An antibody Fv against a Rieske domain-containing protein

The starting design is an antibody Fv whose CDR loops sit across the strands, loops and a short helix of a Rieske domain-containing protein from Propionibacteriales. All structures and binding effects here are computed, not measured.

Target: MTAVEVATLDELVEGEALGIEIPGSEIEVALVRIGEEVFAITDECSHGKVRLSEGDVEVEQCRIECHLHGSRFDLRTGQALNLPATEPVPVYPTVIDGERILVDIDNPINNQEN

Starting design: VH: EVQLVESGGGLIQPGGSLRLSCAASGLIISRYAISWVRQAPGKGLEWVSVIFSRGETYYADSVKGRFTISRDNSKNTLYLQMNSLRAEDTAVYYCARLGSLRASWGQGTLVTVSS VL: DIQMTQSPSSLSASVGDRVTITCQASQDIYSNLNWYQQKPGKAPKLLIYDADNLKTGVPSRFSGSGSGTDFTFTISSLQPEDIATYYCQQGFDLPITFGQGTRLEIK

The two are predicted to dock like this:
Amino acid sequence: MTAVEVATLDELVEGEALGIEIPGSEIEVALVRIGEEVFAITDECSHGKVRLSEGDVEVEQCRIECHLHGSRFDLRTGQALNLPATEPVPVYPTVIDGERILVDIDNPINNQEN
Amino acid sequence: EVQLVESGGGLIQPGGSLRLSCAASGLIISRYAISWVRQAPGKGLEWVSVIFSRGETYYADSVKGRFTISRDNSKNTLYLQMNSLRAEDTAVYYCARLGSLRASWGQGTLVTVSS
Amino acid sequence: DIQMTQSPSSLSASVGDRVTITCQASQDIYSNLNWYQQKPGKAPKLLIYDADNLKTGVPSRFSGSGSGTDFTFTISSLQPEDIATYYCQQGFDLPITFGQGTRLEIK
């Protein structure tokens, strides 16, 4: 099991993203809390200039919008939902253990083998 | 509840300097792109500057070299240092999070540049 | 820079009328266009984001449409409280730019 603790639940505000550097890795993730679920998606917008955690979370649709360019990504699957983005982005498994949030960067949920 | 409160506006002569502040609550300004937007009396909106969460800054051509955006994360406060002020800089200055869904604007502070 | 051309610059209409304001971008901005309402002495208020999404709490008489370069803002049935200046804004790329504004008055 390669999941690492990255944050606690009380650091997350529902409907807002929190940008996190993964300990021991160059990978950065945006954590999003919706209800009792936490999603972990790459913090890199596929158009390059900004962190995805700077963007808007659409709680009801379970998606996040990049601050510039306006592409949206599904928080469960990482799928790009509108132009200009055309490629999915990594989404990672999360575990909530008490107050701790753990992320497994080695096994992306959406299997981005390309 | 997000609140953005601008201060520091006033009357200044051409060539002078002013520093505007934007105190934020309900929003951690270091996590988001926060902008200054200005509006001359009776005129439209003009974007002035932005600072991104990583600290990169960008400016409208009309203010490059004269204005500097910055922030103090420990005070959750955004600043705009305005130097070499000109009459055309007269405006209400807003700090704003220009997000699509969660846009937030302060009520503005008036800067008047006049002899 | 992306120029936003908003039309008309001013508009007078009666209560109950359908009001249409247009905005044209100088290049493709996909759907990254917002509409703001500004009343005298107040900060702008976001009504429509990403071309056609109504912000929560905004009355359903307001709507937006378009993509690419041509965008339309509509008030289906004008109300007295809709007297304001309306702005389109692109958020696609820096510098962020606004239309010139449309001042809306009641006859």

Numbering is sequential along each chain. Binder residues are marked VH or VL, and unmarked residues belong to the target.

VH Ala33 and VH Ser53 make backbone hydrogen bonds with Glu54, VH Arg54 forms a salt bridge with Glu28, and CDR-H3 gathers around Asp56. On the other side, VL Tyr30 rests on Leu83 and Pro84, and VL Phe92 lies against His69. VL Asp50 and VL Asp93 pair with Arg72 and Lys49, respectively.

1. With VL Asn32 to Thr, the variant is a stronger binder than the starting design, by the model's reckoning. In CDR-L1, the asparagine only grazes Leu68, His69 and Gly70, whereas threonine packs against His69. Its compact, branched side chain probably suits the histidine better. The substitution is kept.

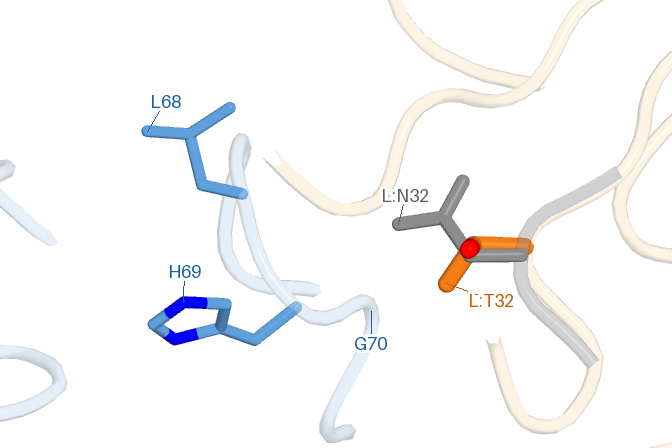
VL Asn32 to Thr beside Leu68, His69 and Gly70, with the old side chain in gray, the new one in orange and target residues in blue. Only one of the repeated predictions is pictured each time, with dashes for its possible hydrogen bonds; a bond that most other predictions lack is treated as absent in the text.

2. VL Asn53 to Asp has a strongly unfavorable predicted effect on binding. This CDR-L2 asparagine lies just within reach of Arg72, so an acid looks a reasonable partner, yet the model cannot place the variant with confidence. The contacts offer no explanation, and the substitution is not kept.

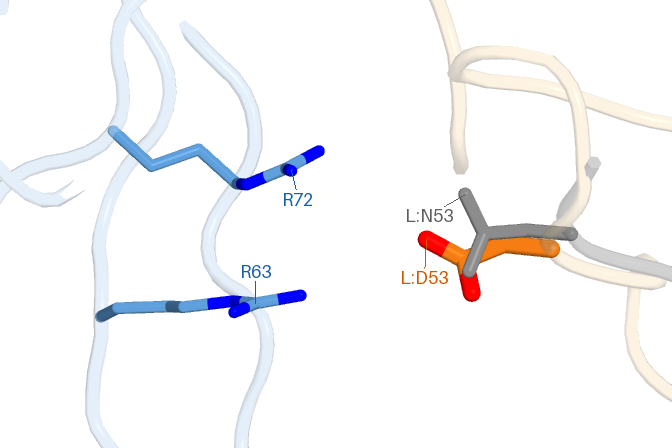
VL Asn53 to Asp, with Arg63 and Arg72.

3. In the presence of VH Arg102 to Asn, predicted binding appears enhanced. The CDR-H3 arginine reaches the backbones of Gly15 and Val57 and leans on Asp56. Asparagine instead hydrogen-bonds with Asp56 through both backbone and side chain. Nearby, VH Arg97 gains a bond to the Gly55 backbone, while VH Leu101 loses one to Asp56. A short amide seems a better match for this aspartate, and it is carried forward.

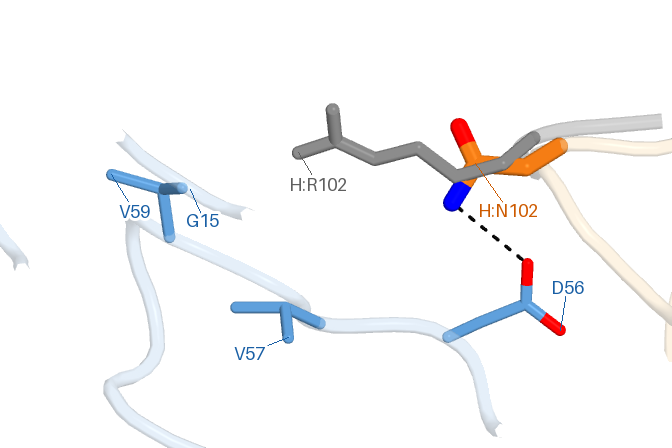
VH Arg102 to Asn, with Gly15, Asp56, Val57 and Val59.

4. If VL Thr32 to Asn is made, binding is predicted to be poorer than in the best design so far. The reversal trades the packing on His69 for the original glancing contacts. VH Ser100 also loses a hydrogen bond to Asp56, though VH Leu101 regains one. Threonine is now preferred in two backgrounds, and it stays.

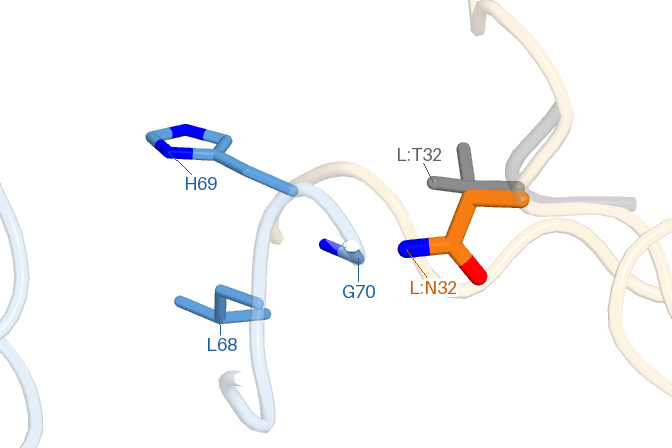
VL Thr32 to Asn, with Leu68, His69 and Gly70.

5. The VH Gly99 to Glu variant is, by the model's reckoning, a far weaker binder. The CDR-H3 glycine skims Asp56 and His67, and with glutamate no reliable pose emerges. Added bulk and a negative charge beside Asp56 are both plausible causes. Glycine remains.

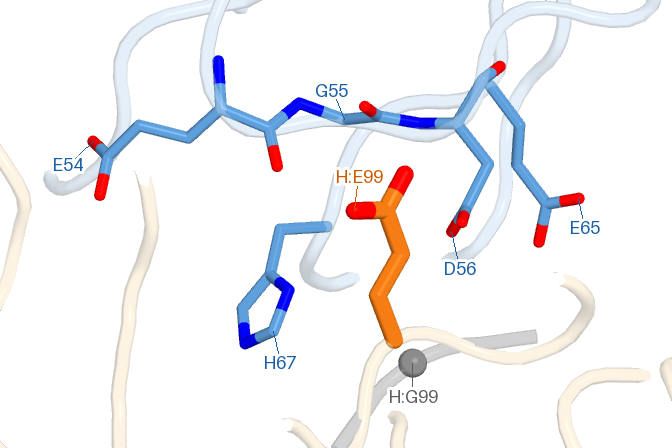
VH Gly99 to Glu, laid onto the earlier design's pose, with Glu54, Gly55, Asp56, Glu65 and His67.

6. For VH Asn102 to Met, the computed effect on binding is unfavorable. Methionine only brushes Asp56, giving up the asparagine's hydrogen bonds, and VH Arg97 lets go of Gly55. Backbone bonds gained by VH Leu101 and VL Phe92 apparently do not compensate. Asparagine stays, having now outdone both a long charged side chain and a long nonpolar one.

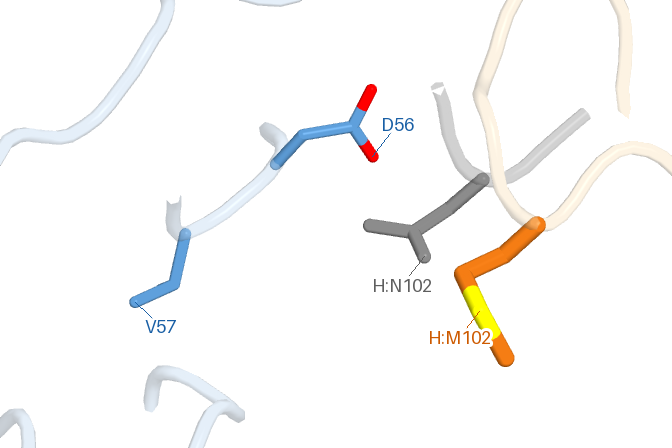
VH Asn102 to Met, with Asp56 and Val57.

7. With VH Ser100 to Arg, modelled binding appears essentially unaffected. The CDR-H3 serine hydrogen-bonds to Asp56 and Glu65. Arginine keeps the backbone bond to Asp56, forms a salt bridge with Glu65 and reaches the backbones of Cys66 and His67. The cost of ordering and desolvating a long side chain may cancel these gains. Serine is retained.

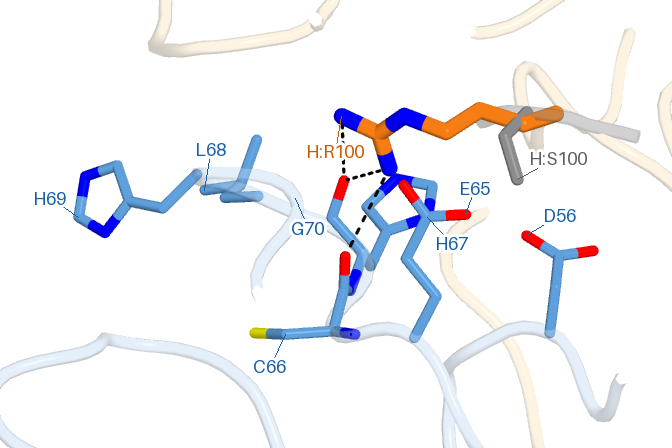
VH Ser100 to Arg, with Asp56, Glu65 and the stretch from Cys66 to Gly70.

8. If VH Leu98 to Asp, VH Asn102 to Gly and VL Thr32 to Asn are made together, binding is expected to be much poorer. No dependable pose is found. The substitutions put a charge where leucine grazes His67, remove an amide that bonds to Asp56 and take threonine away from His69. The last is unfavorable alone, but the larger loss cannot be assigned to any one change. None is kept.

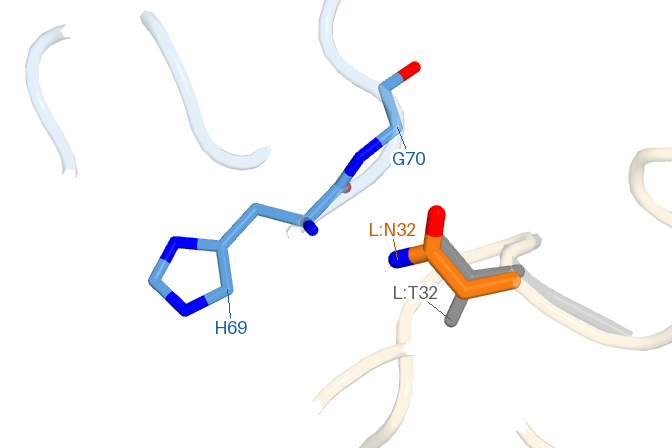
VL Thr32 to Asn, laid onto the earlier design's pose, with His69 and Gly70.

9. VL Tyr49 to His gives a weaker binder, according to the model. This framework tyrosine has only marginal contact with Glu58, while histidine packs against Glu65 and hydrogen-bonds to it. Other contacts shift too: some backbone bonds appear, but VH Tyr32, VH Phe52 and VH Arg97 lose contacts with Glu16, Glu54 and Gly55, respectively. The local gain may come at the expense of how VH sits, and tyrosine stays.

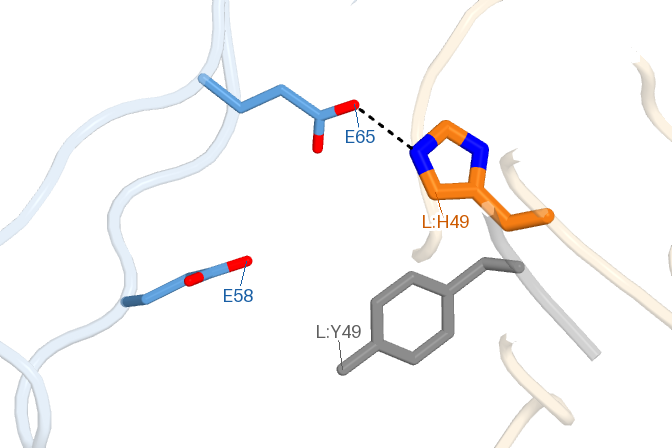
VL Tyr49 to His, with Glu58 and Glu65.

10. VL Asn53 to Arg is computed to be unfavorable for binding. Where asparagine scarcely meets Arg72, arginine brings a positive charge close to both Arg63 and Arg72. VL Asp93 also loses its salt bridge with Lys49. Repulsion from this basic patch is a likely cause, and the variant is set aside.

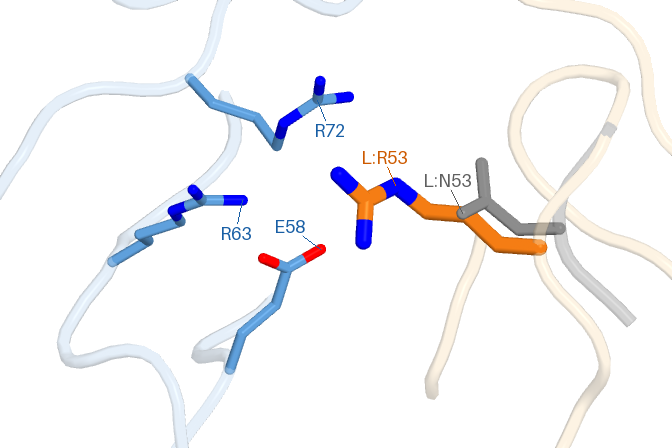
VL Asn53 to Arg, with Glu58, Arg63 and Arg72.

11. In the presence of VH Ile29 to Leu, VL Asn53 to Asp and VL Gly91 to Lys, predicted binding appears enhanced. The CDR-L3 glycine only skirts His67, Leu68 and His69, but lysine forms a salt bridge with Glu65 and a hydrogen bond to the His67 backbone. VL Asp53 now pairs with Arg72, despite faring badly alone in an earlier background. Neither residue at VH 29 makes lasting contact with the target. The new charge pairs plausibly help, though this variant cannot apportion the credit. All three substitutions are carried forward.

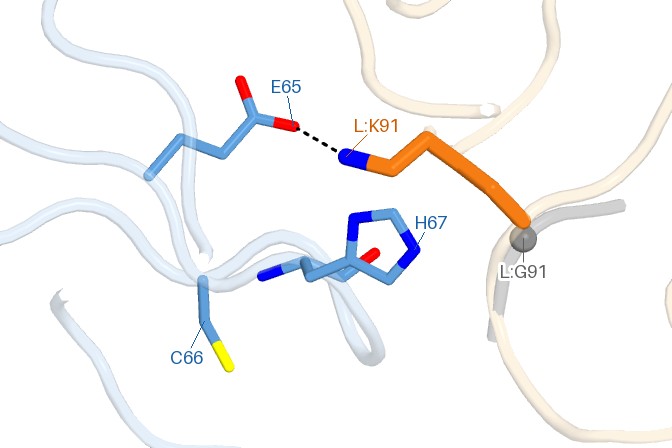
VL Gly91 to Lys, with Glu65, Cys66 and His67.

12. If VH Arg54 to Glu is made, binding is predicted to be far poorer. The CDR-H2 arginine pairs with Glu28 and packs against Arg51 despite their like charge. With glutamate, the model finds no convincing pose. Turning the Glu28 attraction into a repulsion presumably outweighs anything Arg51 could offer, so arginine remains.

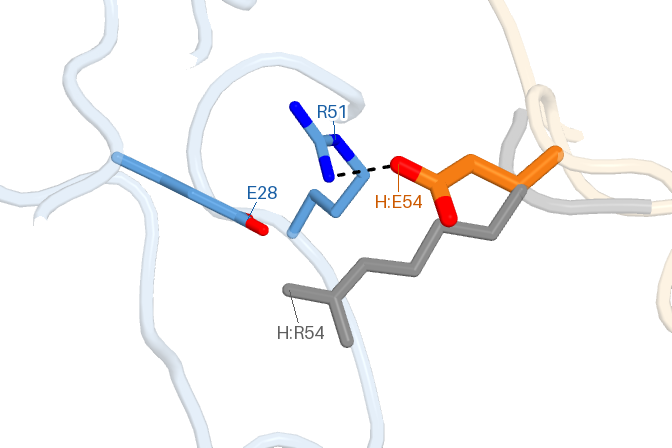
VH Arg54 to Glu, with Glu28 and Arg51.

13. By the model's reckoning, the VL Asp50 to Trp variant binds about as well as the best design so far. The CDR-L2 aspartate pairs with Arg72 but sits close to the acidic Glu58 and Glu65. Tryptophan exchanges both attraction and repulsion for packing on Gly70, Arg72 and Asn82. Meanwhile VH Phe52 gains contact with Lys49, and VH Arg97 loses its bond to Gly55. The trade seems even, and aspartate stays.

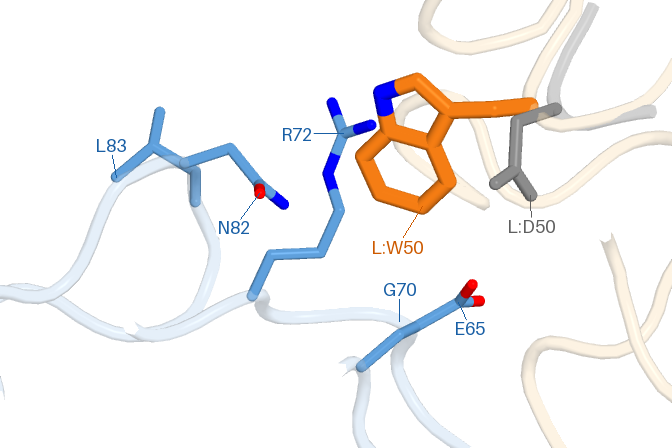
VL Asp50 to Trp, with Glu65, Gly70, Arg72, Asn82 and Leu83.

14. Together, VH Gly26 to His, VH Tyr58 to Glu and VL Phe92 to Gly have an unfavorable predicted effect. VH 26 loses its faint contact with Glu16, and VH 58 swaps packing on Lys49 for a salt bridge. VL 92 keeps a backbone bond to His69 but no longer packs against it, and VL Lys91 loses its bond to His67. Removing the aromatic contacts may cost more than the salt bridge returns, although no substitution is isolated. None is kept.

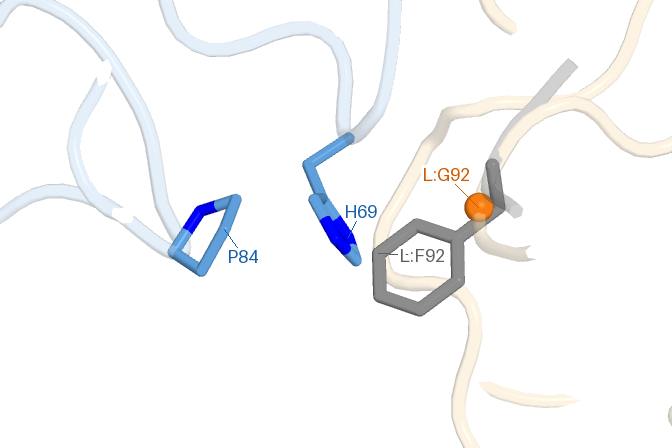
VL Phe92 to Gly, with His69 and Pro84.

15. With VL Asp50 to Val, VL Asp53 to Tyr and VL Asp93 to Glu, modelled binding appears greatly diminished. Both salt bridges to Arg72 go: valine hardly reaches it, though tyrosine packs against it and makes a hydrogen bond. VL Glu93 leaves Lys49 and merely grazes Leu68. VL Lys91 and VL Leu94 gain contacts with His69 and Leu68, but the combined loss of charge pairing probably dominates. The aspartates remain.

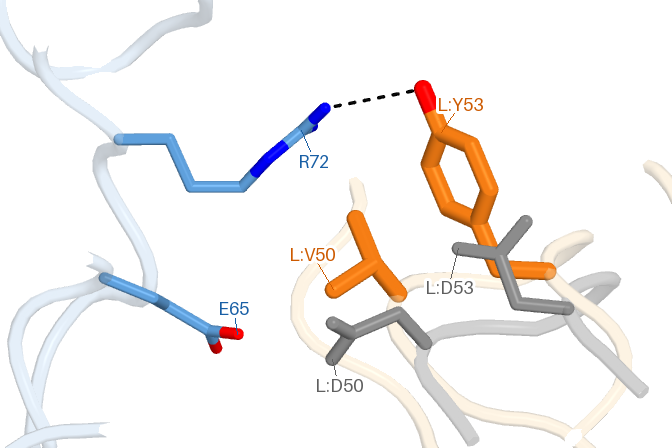
VL Asp50 to Val and VL Asp53 to Tyr, with Glu65 and Arg72.

16. If VH Leu98 to Val is made, binding is expected to be poorer. Both side chains touch His67 only lightly, so the differences lie elsewhere. VH Ala33 stops packing on His67, and VH Ser100 loses hydrogen bonds with Asp56 and Glu65. Leucine may help hold CDR-H3 in shape, and it is retained.

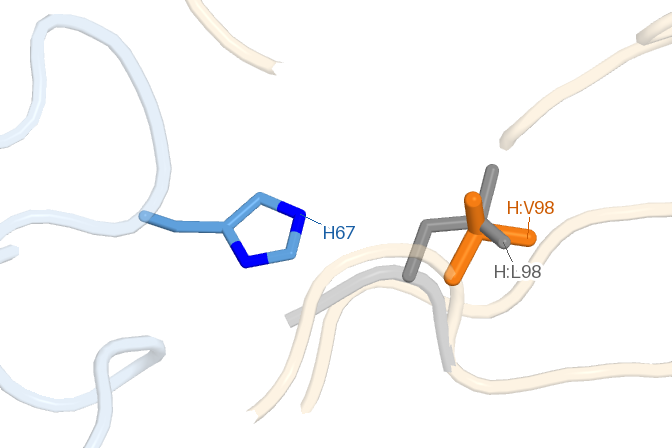
VH Leu98 to Val, with His67.

17. The VL Lys91 to Gly variant is a weaker binder in the model. The salt bridge with Glu65 and the bond to the His67 backbone give way to glancing contacts. Because VH Leu29 and VL Asp53 are unchanged, this reversal shows that the lysine itself contributes, while leaving their individual roles open. Lysine stays.

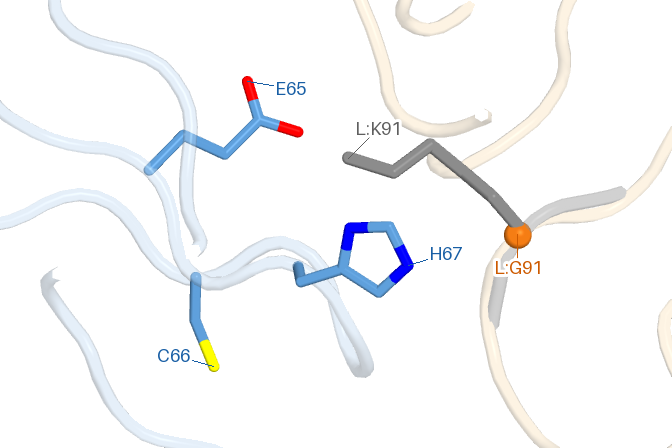
VL Lys91 to Gly, with Glu65, Cys66 and His67.

The best design overall is variant 11, carrying VH Ile29 to Leu, VH Arg102 to Asn, VL Asn32 to Thr, VL Asn53 to Asp and VL Gly91 to Lys. It is predicted to bind far better than the starting design, with a confidently modelled interface.

Final design: VH: EVQLVESGGGLIQPGGSLRLSCAASGLILSRYAISWVRQAPGKGLEWVSVIFSRGETYYADSVKGRFTISRDNSKNTLYLQMNSLRAEDTAVYYCARLGSLNASWGQGTLVTVSS VL: DIQMTQSPSSLSASVGDRVTITCQASQDIYSTLNWYQQKPGKAPKLLIYDADDLKTGVPSRFSGSGSGTDFTFTISSLQPEDIATYYCQQKFDLPITFGQGTRLEIK

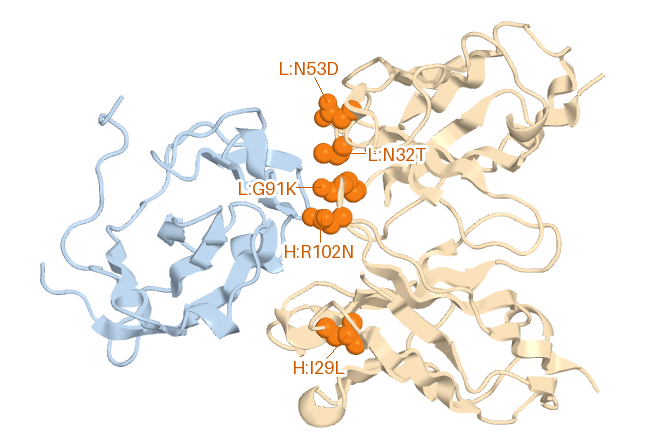
The whole final complex, with the target in pale blue, the binder in pale orange and the side chains that differ from the start as orange spheres.

Against this target, the predictions favor hydrogen-bond donors and positive charge facing the acidic residues: asparagine at VH 102 for Asp56, serine or arginine at VH 100 for Asp56 and Glu65, lysine at VL 91 for Glu65, and arginine at VH 54 for Glu28. VH Ala33 and VH Ser53 hold Glu54 from start to finish. His69 suits packing by threonine at VL 32, alongside phenylalanine at VL 92. Aspartates at VL 50, VL 53 and VL 93 meet Arg72 and Lys49, although tryptophan serves as well at VL 50, and VL Asp53 succeeds only in combination.

The predictions also favor keeping VH Leu98, VH Gly99 and VL Tyr49, slight as their direct contacts are. They argue against glutamate at VH 54 or VH 99, arginine at VL 53, long side chains at VH 102, and replacing the three VL aspartates together. A new contact is worth judging by what the rest of the interface gives up for it.